# Side-chain changes in a minibinder for Plasmid-related protein

A tryptophan near the end of the target, Plasmid-related protein, marks one edge of a site that also takes in a strand and a largely nonpolar helix face.

Target sequence: MRKKDHKMALRYDALQDYCDDPARTGDVQVILYAHYWKGFALAVLDGTTEHPVMDDKGRPYRFRTVEMALAELANISYLSDRIIIDRRMWWP

Starting binder, 91 residues: NDDRPRKKYFEFVFEFEYRNPDGTISVLRLTLSIDLDDDDDVVAVGAKLVLIGGPPPESLRDALDFIDLFMAGFFMPETIAKIRAQLRALA

Structure prediction before any mutation:
């Protein structure tokens, strides 16, 4: 059975290479999906196409706090300084 | 690439749908400007709140309390203290 979404997901260890693609005309946007008790799930937005970011076990790459996200993402060039927090799944 | 400077500035953008007592929804955008030092510690926070949809909130204080409740779950204590100071300045 073919995995339909395989090419849409990015592994975190490939994120810098994804952002380094010279065909890009702008910085890659970051979205953090806030979930109660789970923290922030990382995704990147390229134009209108969203790519969930995964850890080395294929699970959503998560940060427990905003400060942890900043410490890790500060090392990745060509990410936008502007990070969108999507709280729609946050507990009331 | 080791030559690239680390980012020391971020903007975090939150959108809140605040329900007023009359049932209308005020859509508010909070942008937090976060400055980091060389050790990646948060050294300054700025806040900007903009109405982006619906009527102005009936009570700005109540809307800010709603926002504060969300923020308390995601930041370290020192950072939340800086955020709260900025939210109070908006009121």

Every structure and binding effect here is a computer prediction, not a measurement. Each mutant is compared with the parent, the best design so far. Changes are always to the binder, and target residues are identified as such.

1. Q: Is F70→S with F74→M expected to enhance or reduce affinity? A: It is expected to enhance it greatly. In the binder's first helix, S70 gives up the ring's packing against target A34, R87 and W90. Loop residue M74 keeps target F40 and W90 and a backbone hydrogen bond to target V66. Removing bulk may let the loop settle, since binder A72 gains a hydrogen bond to target W90. Both changes are carried forward.

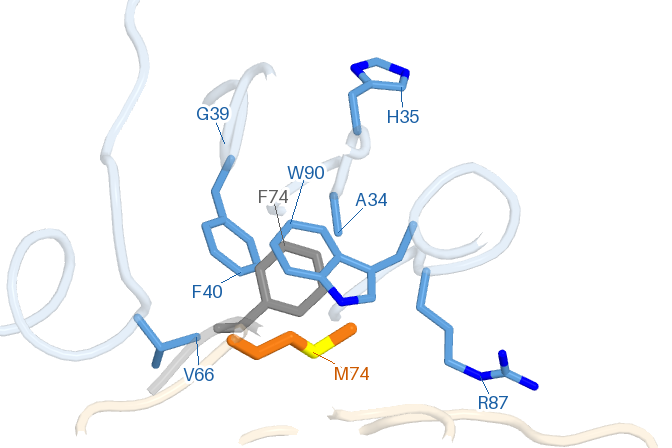
F74→M near target F40, V66 and W90, with the old side chain gray, the new one orange and target residues blue. Throughout, dashed lines are the polar contacts of just the one model drawn; a bond that most other predictions lack is treated as absent in the text.

2. Q: Evaluate D40→A with L69→R: better binder, worse or equivalent? A: A better binder, as modelled. Loop position 40 still rests on target A71, a nonpolar neighbour that may prefer alanine to a charge. Helix residue L69 only grazes target W91, and R69 finds no lasting partner. Neither change is tested alone, and both join the parent.

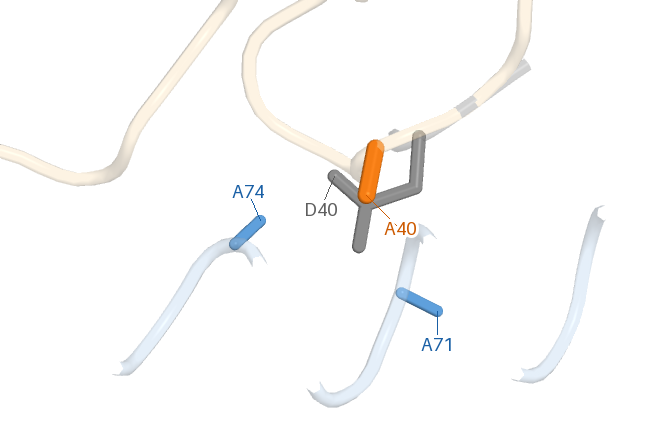
D40→A beside target A71 and A74.

3. Q: What is the predicted binding consequence of M74→W with F75→W? A: Decline. W74 reaches beyond target F40 and W90 to V66, I85 and R87, while W75 stays on target V66. Binder V13 and A72 lose their hydrogen bonds to target I85 and W90, suggesting that two large rings displace the backbone. The parent stays.

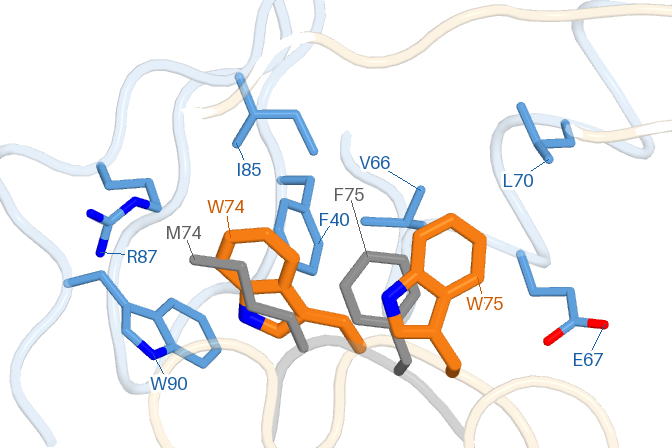
M74→W and F75→W among target F40, V66 and W90.

4. Q: Might F10→L with F14→Y bind more poorly? A: Yes, much poorer binding is expected. Both sit in the binder's first strand. F10 lies against target L70, L73, A74, D81 and I83, whereas leucine misses L73 and A74. Y14 keeps the contact with target I85, so underfilling at position 10 is a plausible, unproven cause. Neither is kept.

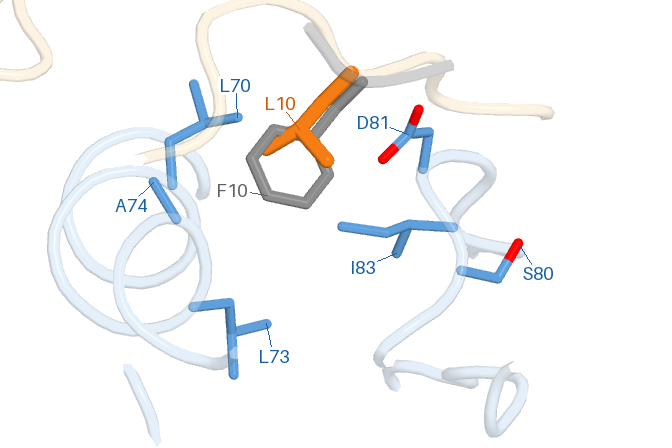
F10→L among target L70, L73, A74 and I83.

5. Q: Does F10→H with M74→R improve binding, or is it a liability? A: It is predicted to be a severe liability and is dropped. The binder cannot be placed reliably, so its new contacts are unknown. Polar histidine and charged arginine probably suit these hydrophobic patches, around target L70 and F40 respectively, poorly.

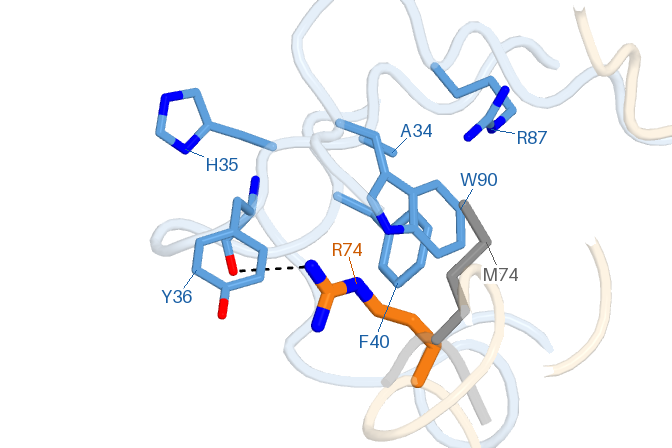
M74→R near target Y36, F40 and W90.

6. Q: Should K7→Y with F75→R raise or lower affinity? A: It is expected to lower it sharply. The binder adopts a different pose. Loop residue Y7 touches target L70 and D81 but lacks lysine's salt bridge to D81 and hydrogen bonds to target A74 and L79. R75 loses the ring's hold on target V66. Either loss could matter, and the parent stands.

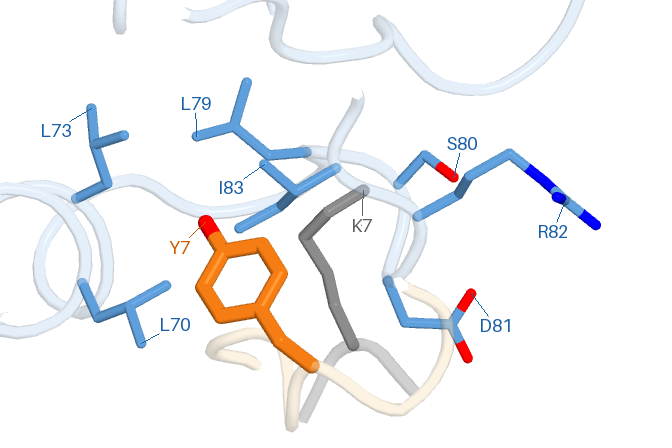
K7→Y near target L70 and D81, with the old binder laid onto the new pose.

7. Q: Is the F12→L mutant a better binder, worse or equivalent? A: Better, by prediction. In the first strand, leucine keeps target V66 and I83 but releases L70 and I85. Binder I34 replaces L36 against target L70. A compact side chain may let the surfaces fit more comfortably. L12 is carried forward.

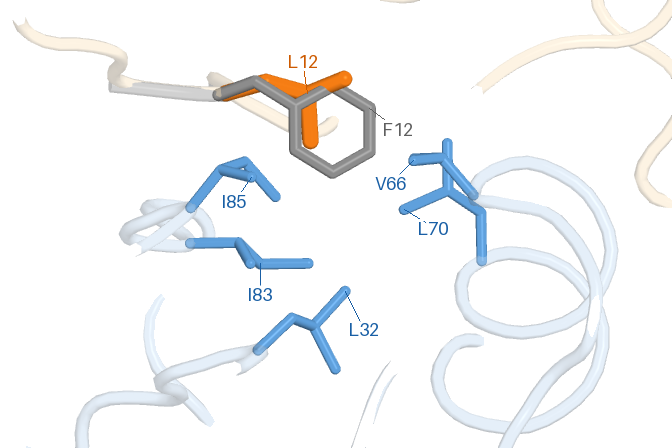
F12→L among target V66, L70, I83 and I85.

8. Q: Which word describes the computed effect of L12→M with A40→W? A: Decline. M12 regains target L70 and I85, and W40 extends from target A71 to A74. However, binder R6, Y9 and F10 lose contacts with target A71, D81 and L73 respectively. The added bulk may disturb its neighbours, and both changes are discarded.

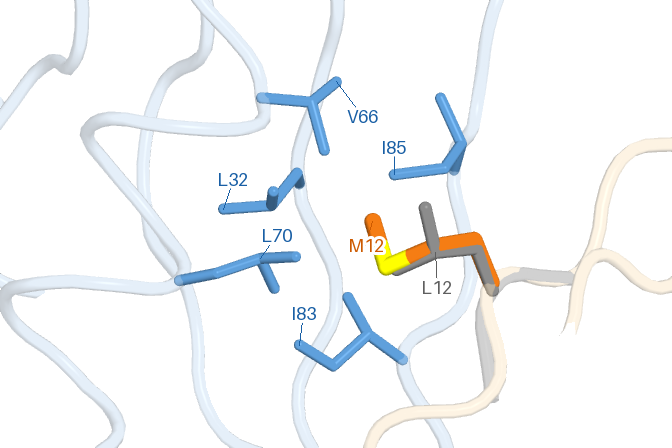
L12→M among target V66, L70, I83 and I85.

9. Q: Might A72→I weaken binding? A: No, predicted binding is similar. Loop packing shifts from target P92 to W91, while the backbone hydrogen bond to target W90 survives. The parent keeps alanine.

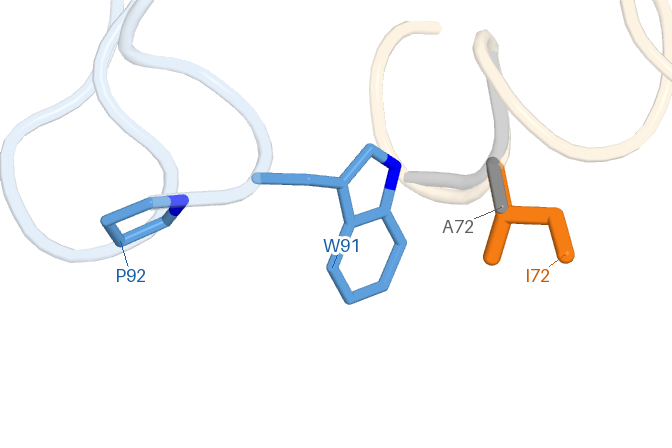
A72→I beside target W91 and P92.

10. Q: Does R6→H help binding, or is it a liability? A: Neither; it is modelled as neutral. This loop position trades hydrogen bonds to target A71 and N75 for packing on target A74, and binder R4 loses its salt bridge to target D20. Those polar links appear dispensable, though R6 stays.

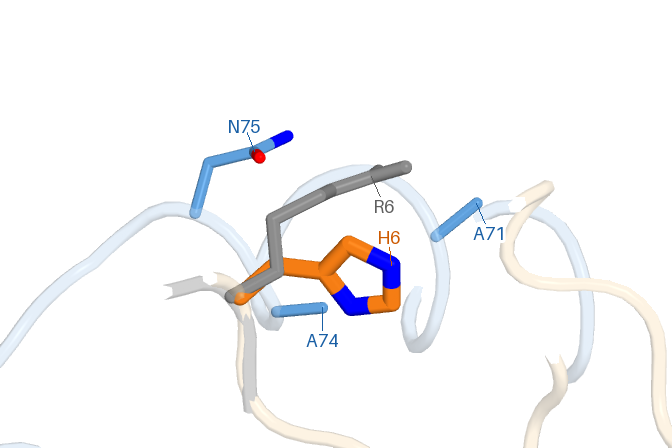
R6→H near target A71, A74 and N75.

11. Q: Is R4→K with F16→I expected to enhance or reduce affinity? A: Neither is expected. In the opening loop, K4 loses target Q16 and the D20 salt bridge, perhaps cheaply because water competes for such charges. Strand residue I16 still meets target R87. The parent is unchanged.

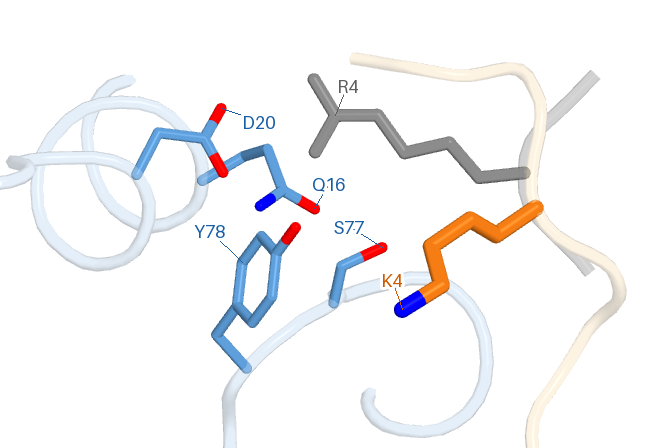
R4→K near target Q16, D20 and S77.

12. Q: Evaluate K7→R with V13→I: better, worse or equivalent? A: Equivalent, as computed. Arginine preserves the salt bridge to target D81 and adds a hydrogen bond to target S80. I13 leaves target R82 but maintains backbone pairing with target I83 and I85. Neither is adopted.

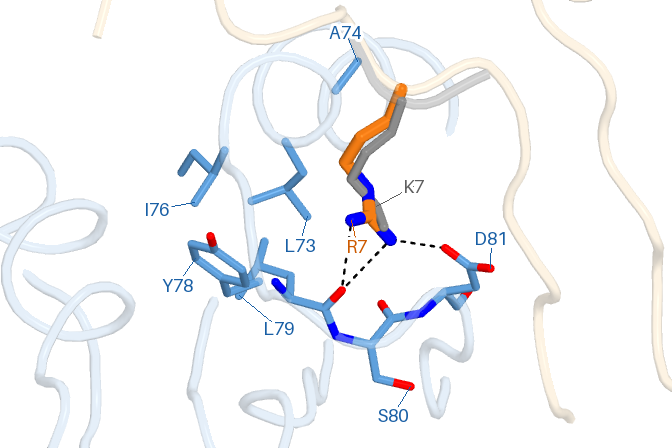
K7→R beside target A74, L79, S80 and D81.

13. Q: What binding effect is predicted for R69→I with A72→F? A: None. Position 69 only brushes the target's tail either way. F72 shifts from target P92 to W91 and keeps the backbone bond to target W90. The parent remains.

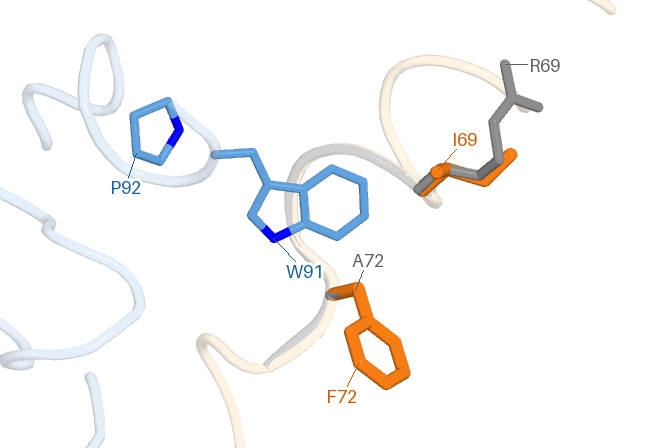
A72→F and R69→I near target W91 and P92.

14. Q: Might F14→L with A40→E bind more poorly? A: No, similar binding is expected. L14 still meets target I85, and E40 target A71. Tolerance of glutamate argues against charge removal alone explaining the second mutant. Neither change is retained.

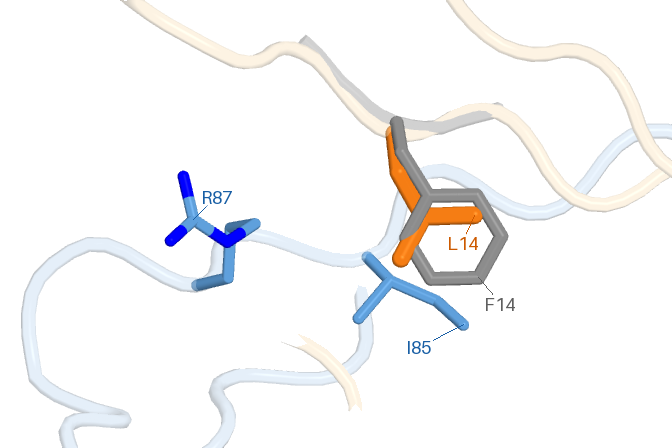
F14→L beside target I85 and R87.

15. Q: Is E11→D with S70→N an improvement or a liability? A: Neither; the prediction is neutral. The shorter D11 stops touching target R82, but its backbone still pairs with target D81 and I83. N70, like serine, hydrogen-bonds to target R87. The parent holds.

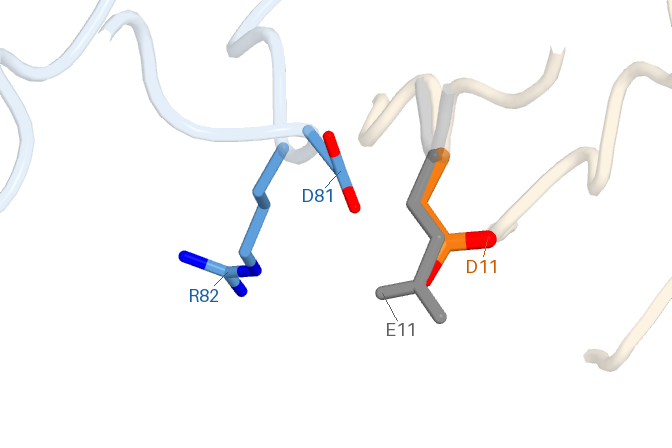
E11→D beside target D81 and R82.

16. Q: Should E15→L with M76→N raise or lower affinity? A: It is expected to do neither. Strand position 15 bonds to target R87 through its backbone, which leucine also supplies. Loop residue N76 exchanges packing on target T65 for another hydrogen bond to target E67. Both are set aside.

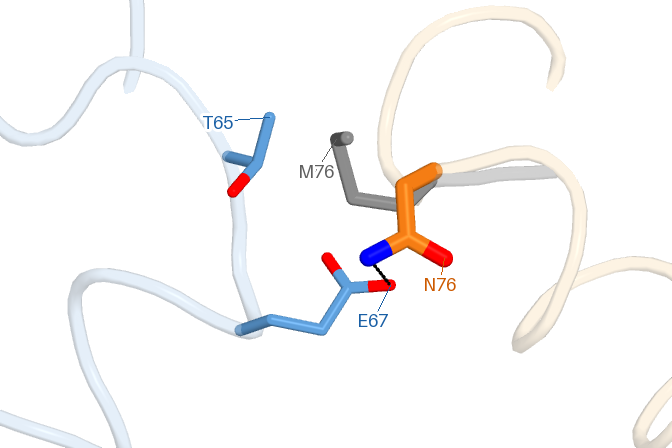
M76→N beside target T65 and E67.

17. Q: Is F14→I with A72→D better, worse or equivalent? A: Equivalent, by prediction. I14 keeps target I85 and adds R87. D72 leaves target P92 yet retains the backbone bond to W90, which may explain why position 72 accepts such varied chemistry. The parent is kept.

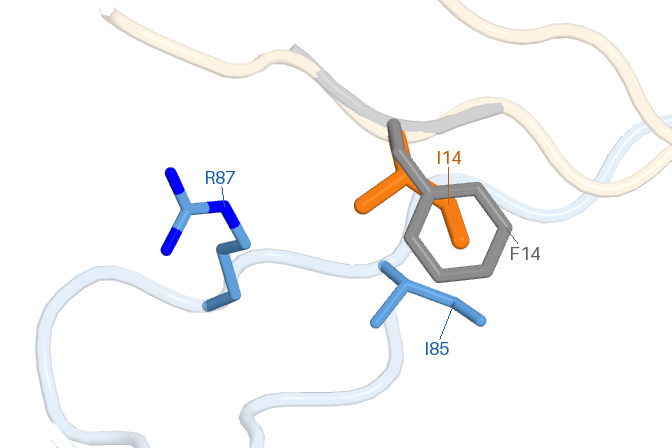
F14→I beside target I85 and R87.

The best design overall is mutant 7, which carries F12→L, D40→A, L69→R, F70→S and F74→M and is predicted to bind far better than the start.

Final sequence: NDDRPRKKYFELVFEFEYRNPDGTISVLRLTLSIDLDDDADVVAVGAKLVLIGGPPPESLRDALDFIDRSMAGMFMPETIAKIRAQLRALA

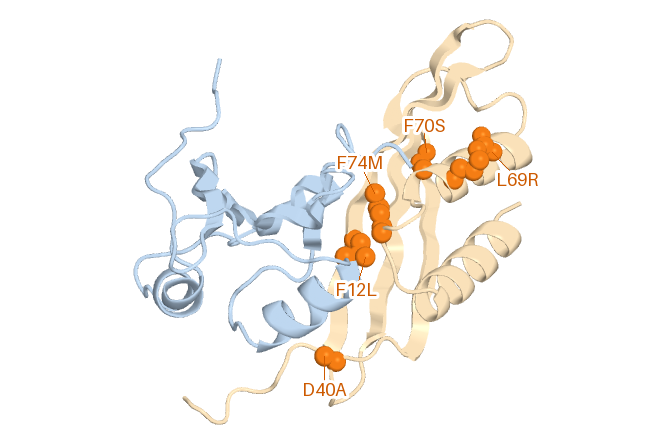
The final complex, with the target pale blue, the binder pale orange and side chains that differ from the start as orange spheres.

The predictions favor a binder whose strand pairs with target D81, I83 and I85 through the backbone at positions 11 and 13. Around it, they favor phenylalanine at 10 against the target's helix, compact leucine at 12, and lysine or arginine at 7 facing target D81. Toward target W90 and V66, they favor a small polar residue at 70 together with methionine at 74 and phenylalanine at 75. Much of this rests on paired changes, so individual contributions are uncertain.

Binder positions 4, 6, 11, 13, 15, 16, 69, 72 and 76 tolerate the substitutions tried, and 14 accepts leucine or isoleucine. The predictions argue against combinations that shrink F10, put arginine at 74 or 75, remove the charge at 7, or crowd the loops with tryptophan. More contact does not by itself mean better predicted binding.